# Design review: a nanobody against a DUF1844 domain-containing protein

Target, a DUF1844 domain-containing protein from Actinomycetota: MTDETSNGPANGFDDTQLDDTQLDDTQLDDTQLDEARAELDAARRRLAEVPVEVMVTNHVMGLYELAAIHLGAMPPDLRQAALAIDAVGCLVEGLGERLGPDAATLGEALQSIRLAFVQIKAAHAG

Starting nanobody: QVQLQESGGGLVQAGGSLRLSCAASGNNVGLPRVGWYRQAPGKEREFVAAINLLGRTEYADSVKGRFTISRDNAKNTVYLQMNSLKPEDTAVYYCASLLNTYWGQGTQVTVSS

Predicted structure:
């Protein structure tokens, strides 16, 4: 049985190379099992070589994009945008320089989307 | 409320170069990730290149080494430098952002042999 992974939009960088397309019915022989284990081991080694701050900053960018999507909706979804902005804030302010060389850029992005939120909320105030 | 506008398309001979621009307006959030896509007649729209706010890039295999994506955050603009153009690069080029929620109207690129 082939497991289908989600085909949703890319959310930054995706380092996995696994593609479950052709395993389809009954039993794998010992060679196929050995190849699958080797591919999994190679994927784990690649992830271990990526600095964790790179992975964390990728996730922060994903939350930022979710915030921008809700803020840019017509009409703006202020409740959802606020949650996503606050999540970015927790990570950026809580981790600070531990985010590595991108920390300053992420801080500026956070300030900008917070300002956009206030401006959009004021423009849609009833 | 985000509006995207492409520019820079045109007719060019094979081997030539073009630079496309994608300018964003509407709000001050910036463009967290901008992607370029293209669609040739009778074909599905396909990914070309993308860049995020941190400057990290991704390219389709068919354009690696020939196309370069870049961004100017102060101008809210993303650029696609297309070099060594081939007739198979002929398509309407679109920029998209916010998980492909917002798309520009497209700009035609035609590469003659």
């Amino acid at each position: 049985m082939t497991d289908e992974t989600s085909n949703g939009p890319a959310n930054g960088f995706d380092d996995t190379q696994l593609d479950d397309t052709q395993l389809d019915d009954t039993q794998l022989d010992d060679t196929q099992l050995d190849e699958a284990r080797a591919e999994l081991d190679a994927a784990r080694r690649r992830l271990a070589e990526v600095p964790v701050e790179v992975m964390v900053t990728n996730h922060v960018m994903g939350l930022y994009e979710l915030a921008a999507i809700h803020l840019g909706a017509m009409p703006p979804d202020l409740r959802q945008a606020a949650l996503a902005i606050d999540a970015v804030g927790c990570l950026v302010e809580g981790l600070g320089e531990r985010l590595g060389p991108d920390a300053a850029t992420l801080g500026e992005a956070l300030q900008s989307i917070r300002l956009a939120f206030v401006q959009i909320k004021a423009a849609h105030a009833g | 409320q985000v509006q995207l506008q492409e520019s820079g398309g045109g007719l060019v001979q094979a081997g030539g170069s073009l630079r496309l621009s994608c300018a964003a307006s509407g709000n001050n959030v910036g463009l967290p990730r901008v992607g370029w896509y293209r669609q040739a007649p009778g074909k599905e729209r396909e990914f070309v290149a993308a860049i995020n706010l941190l400057g990290r890039t991704e390219y389709a295999d068919s354009v690696k080494g020939r196309f370069t994506i870049s961004r100017d955050n102060a101008k809210n603009t993303v650029y696609l430098q297309m070099n060594s153009l081939k007739p198979e690069d002929t398509a309407v080029y679109y920029c998209a952002s916010l998980l492909n929620t917002y798309w520009g109207q497209g700009t035609q690129v035609t590469v003659s042999s």

The site is helical, spanning roughly target Val54 to Gly72 and Asp102 to Ala116. Initially, the binder's CDR1 lies near target Tyr64, CDR2 near Met61 and Asp102, and CDR3 along Glu65 to Gly72. Numbering is sequential along each chain and follows no antibody scheme.

All structures and binding outcomes here are computational estimates, and none has been measured.

## p.Pro32Thr

Where p.Pro32Thr is made in CDR1, predicted affinity falls. Proline rests against target Tyr64 and Glu65, while threonine reaches only Tyr64, and binder Leu99 loses its backbone hydrogen bond to Glu65. The loops may settle differently together. The starting design stays.

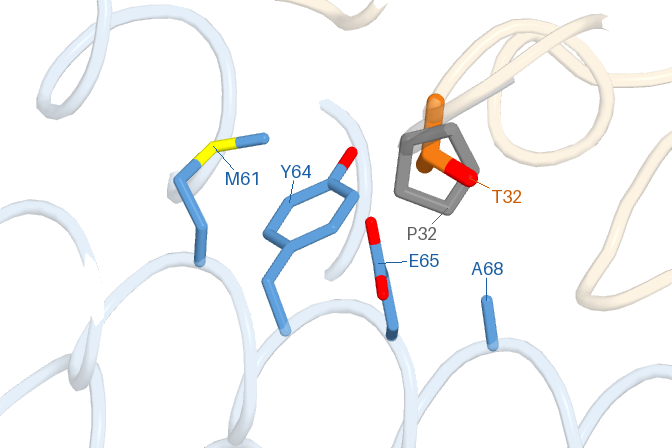
Replacement p.Pro32Thr, with the old side chain gray, the new one orange, and target Met61, Tyr64, Glu65 and Ala68 blue. Each close-up shows one of several predicted models, with close polar atoms joined by dashes; the discussion ignores those that don't recur across predictions.

## p.Asn100Gly

When p.Asn100Gly is introduced into CDR3, modelled binding improves. Neither residue makes a lasting target contact, but binder Arg33 now meets target Glu65, and binder Leu99 gives up its backbone hydrogen bond there. Glycine's flexibility may help indirectly by letting the loop relax. It is carried forward.

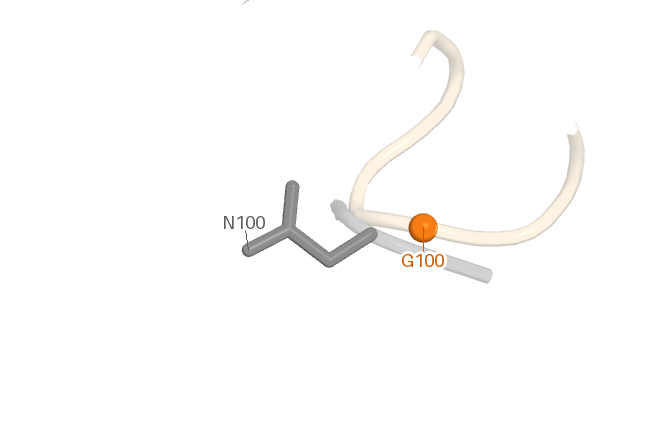
Replacement p.Asn100Gly, with no target residue near enough to draw.

## p.Pro32Phe/p.Leu99Arg

For p.Pro32Phe/p.Leu99Arg, the computed result is a gain in binding over the best design so far. Binder Phe32 keeps target Tyr64 and trades Glu65 for the nonpolar Ala109 and Ile113. In CDR3, Arg99 exchanges leucine's contact with target Ile69 for a salt bridge to Glu65. Either change could account for the gain, and both are kept.

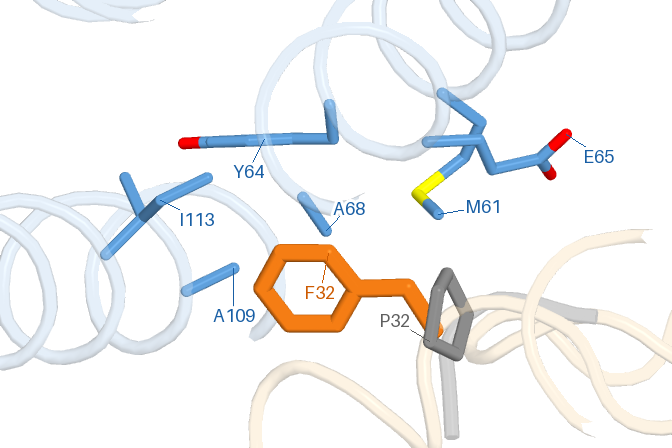
Replacement p.Pro32Phe among target residues including Tyr64, Ala109 and Ile113.

## p.Leu54Lys/p.Arg56Ser

The p.Leu54Lys/p.Arg56Ser variant is expected to bind far more weakly than the best design so far. In CDR2, Leu54 nestles among target Met61, Asp102, Thr105 and Leu106. Binder Arg56 hydrogen-bonds to target Thr57, Asn58 and the Val54 backbone, and pairs with Asp102's charge. The variant cannot be placed reliably, but adding charge to a largely nonpolar patch while removing those polar links is plausibly costly. Neither replacement is kept.

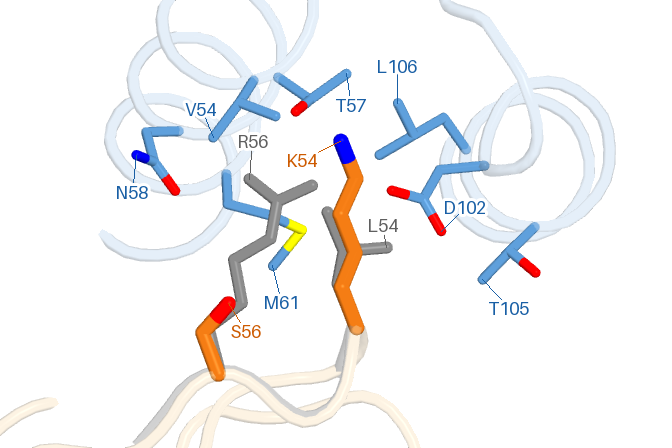
Variant p.Leu54Lys/p.Arg56Ser laid onto the earlier pose, near target Thr57, Asn58, Met61 and Asp102.

## p.Tyr102His

Predicted binding, given p.Tyr102His, drops sharply. This CDR3 tyrosine only grazes target Gly72, and histidine has no stable partner. Elsewhere, binder Val29 loses target Ala68 and Ile113, and binder Phe32 shifts from Ala109 to Ala68. The local contact does not explain so large a loss, though a disturbed CDR1 might. Tyrosine stays.

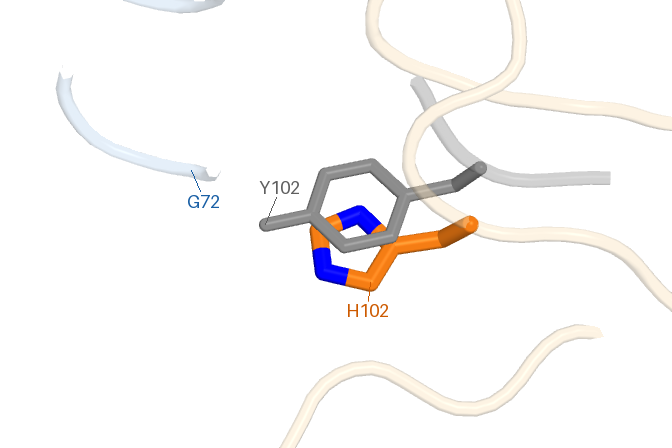
Replacement p.Tyr102His beside target Gly72.

## p.Asn27Asp

With p.Asn27Asp, the binder is predicted to bind much as before. Asparagine in CDR1 just brushes target Ala116 and Ile120, and aspartate holds no contact, suggesting that this peripheral position contributes little. The replacement is not adopted.

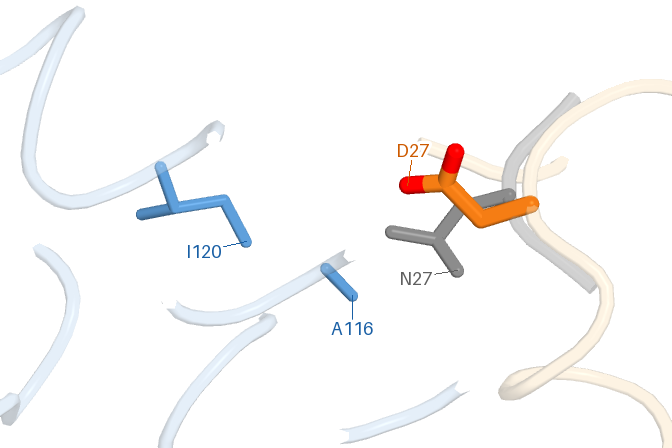
Replacement p.Asn27Asp near target Ala116 and Ile120.

## p.Asn52Asp

Where p.Asn52Asp is made in CDR2, computed affinity falls steeply. Both side chains touch target Met61, but binder Phe32 loses target Ala109 and Ile113, and binder Arg33 leaves Glu65. A negative charge beside nonpolar Met61 and near acidic Glu65 may be unfavorable. Asparagine is retained.

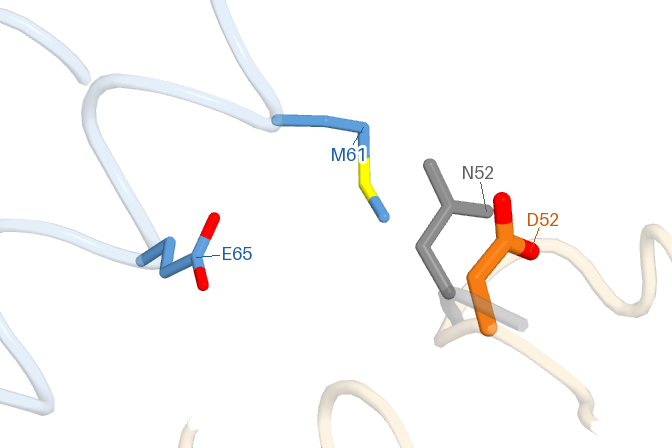
Replacement p.Asn52Asp with target Met61 and Glu65.

## p.Phe32Thr/p.Leu53Pro

When p.Phe32Thr/p.Leu53Pro is introduced, modelled binding declines greatly. Beforehand, binder Phe32 contacts target Tyr64, Ala109 and Ile113, and binder Leu53 contacts Met61 and Thr105. No dependable arrangement emerges afterward. Proline may distort CDR2, although its effect cannot be separated from threonine's. Both are discarded.

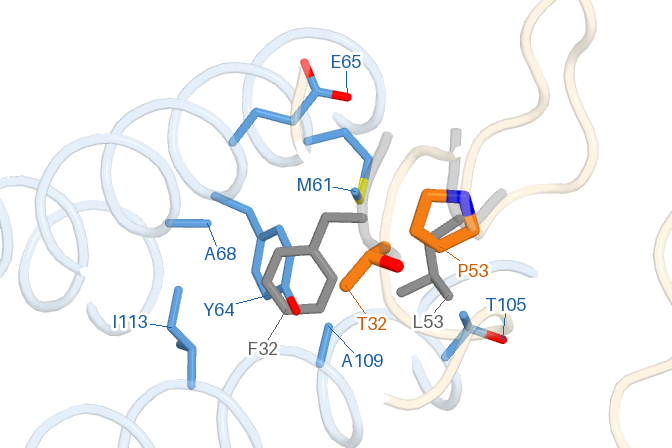
Variant p.Phe32Thr/p.Leu53Pro with target residues including Met61, Tyr64, Thr105 and Ile113.

## p.Leu98Trp

For p.Leu98Trp, the prediction is a large loss of binding relative to the best design so far. The CDR3 leucine touches target Ala68. Tryptophan also reaches Tyr64 and Ile113, while binder Phe32 loses Ala109 and Ile113. The bulky ring may compete with CDR1 for the same surface. Leucine stays.

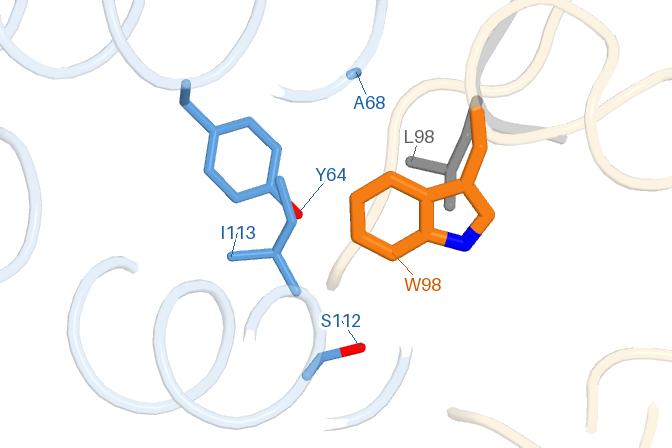
Replacement p.Leu98Trp, with the old binder laid onto the new pose, beside target Tyr64, Ala68, Ser112 and Ile113.

## p.Phe32Ser

The p.Phe32Ser variant is expected to bind more strongly than the best design so far. Serine keeps target Tyr64 but gives up Ala109 and Ile113. Binder Leu53 also loses target Thr105, and binder Arg99 loses its salt bridge. These contacts do not explain the gain; perhaps a small side chain eases the loop's fit. Ser32 is carried forward.

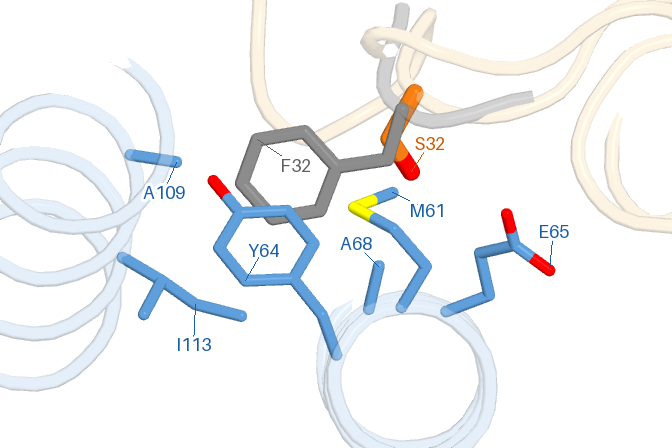
Replacement p.Phe32Ser facing target residues including Tyr64, Ala109 and Ile113.

## p.Val29Ile/p.Leu53Pro

Computed binding, given p.Val29Ile/p.Leu53Pro, drops heavily. Binder Val29 fits against target Ala68, Ser112 and Ile113, and binder Leu53 against Met61, but the variant's placement is too uncertain to assign new contacts. Both Pro53 variants fare badly, which casts suspicion on proline without isolating it. The pair is set aside.

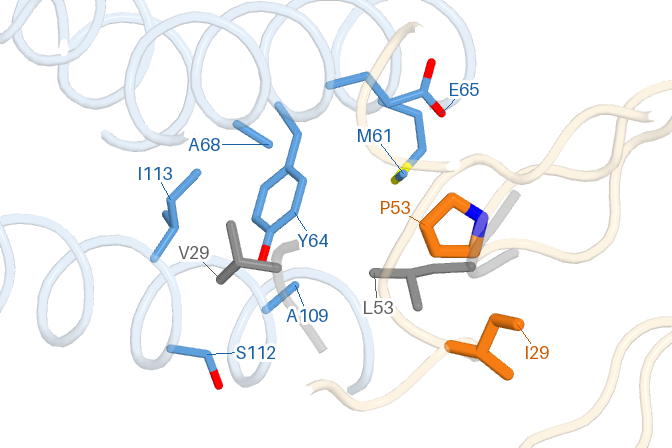
Variant p.Val29Ile/p.Leu53Pro laid onto the earlier pose, near target Met61, Ala68, Ser112 and Ile113.

## p.Leu54His

With p.Leu54His, the binder is predicted to bind far less tightly. Leucine occupies the patch formed by target Met61, Asp102, Thr105 and Leu106, whereas histidine yields no trustworthy complex. A flat, polar ring seems a poor substitute for an aliphatic side chain here. Leucine remains.

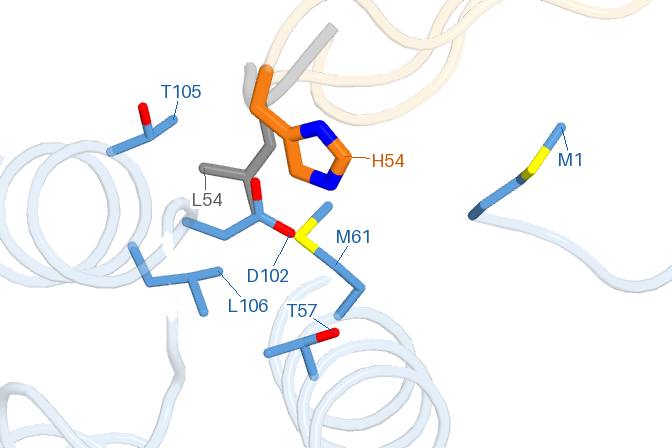
Replacement p.Leu54His with target residues including Met61, Asp102, Thr105 and Leu106.

## p.Arg33Trp

Where p.Arg33Trp is made in CDR1, modelled affinity plunges. Either residue lies against target Glu65, but tryptophan offers no complementary charge, and its bulk may displace neighbors. Binder Val29, Asn52 and Leu98 lose target Ser112, Met61 and Glu65, respectively, even as binder Arg99 regains its salt bridge. Arg33 is kept.

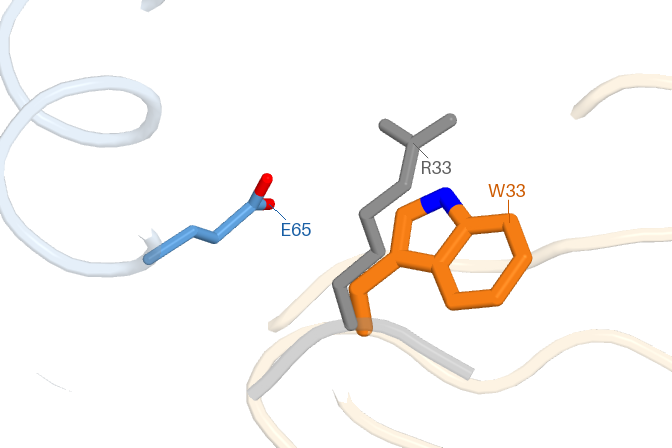
Replacement p.Arg33Trp against target Glu65.

## p.Leu54Val/p.Arg99His

When p.Leu54Val/p.Arg99His is introduced, predicted binding declines. The shorter valine keeps target Met61, Asp102 and Leu106 but misses Thr105. Histidine hydrogen-bonds to target Glu65, which arginine only skims. Poorer filling at binder position 54 is a plausible cause, but neither replacement is isolated, and neither is adopted.

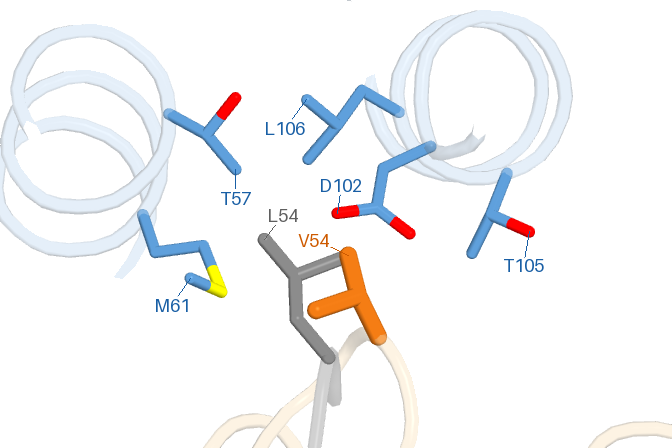
Replacement p.Leu54Val with target Thr57, Met61, Asp102, Thr105 and Leu106.

## p.Arg56Tyr

The p.Arg56Tyr variant is expected to bind more weakly than the best design so far. Tyrosine hydrogen-bonds to target Thr57 and Asp102 and leans on Asn58. It lacks arginine's salt bridge to Asp102 and hydrogen bonds to Asn58 and the target Val54 backbone, so charge and multiple donors probably matter. Arginine stays.

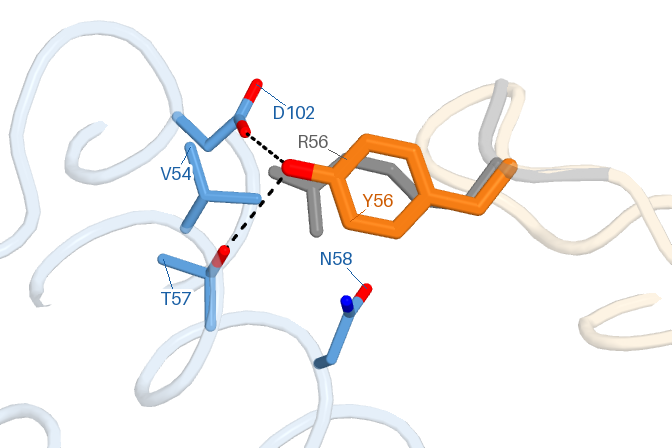
Replacement p.Arg56Tyr with target Val54, Thr57, Asn58 and Asp102.

## p.Val29Ile/p.Leu54Gln

With p.Val29Ile/p.Leu54Gln, modelled binding is far weaker. No reliable complex shows what becomes of binder Val29's contacts around target Ile113, or binder Leu54's around Met61. Polar glutamine may suit its patch poorly, consistent with the lysine and histidine variants, but crowding by isoleucine could also contribute. Both are discarded.

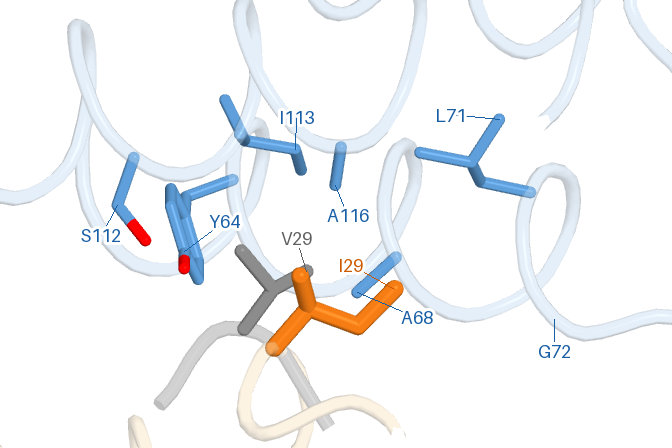
Replacement p.Val29Ile among target residues including Ala68, Ser112 and Ile113.

## The resulting design and the target's preferences

The best design overall is p.Pro32Ser/p.Leu99Arg/p.Asn100Gly. It is predicted to bind far better than the starting nanobody, with a confidently modelled interface.

Final sequence: QVQLQESGGGLVQAGGSLRLSCAASGNNVGLSRVGWYRQAPGKEREFVAAINLLGRTEYADSVKGRFTISRDNAKNTVYLQMNSLKPEDTAVYYCASLRGTYWGQGTQVTVSS

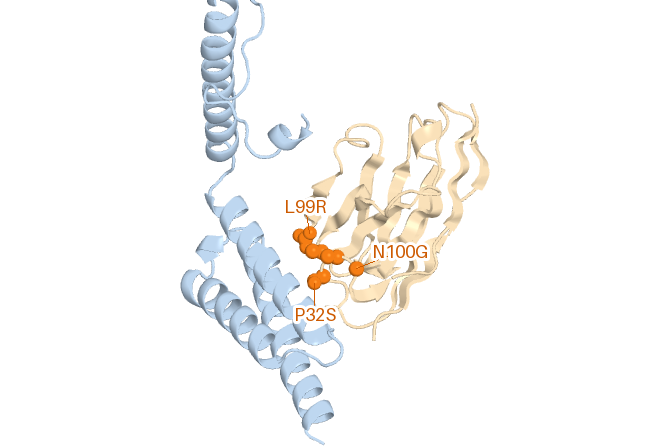
The whole final complex, with the target pale blue, the binder pale orange and side chains that differ from the start as orange spheres.

The predictions favor a CDR2 that covers target Met61 with neutral Asn52 and aliphatic Leu53 and Leu54, the last extending to target Thr105 and Leu106. Alongside, binder Arg56 supplies positive charge for target Asp102 and hydrogen bonds for Thr57 and Asn58.

In CDR1, they favor Val29 against target Ala68 and Ile113, small Ser32 against Tyr64, and positive Arg33 beside Glu65. In CDR3, they favor medium-sized Leu98 over target Ala68 and Ile69, with flexible Gly100 and aromatic Tyr102 apparently helping indirectly. Binder Thr101 touches target Gly72, while the separate value of binder Arg99 is unresolved.

On the binder, the predictions argue against negative charge at 52, polar or shorter residues at 54, loss of arginine at 56, tryptophan at 33 or 98, threonine at 32 and histidine at 102. Pro53 and Ile29 are suspect only from paired replacements. Extra contacts alone are a poor guide to predicted affinity at this site.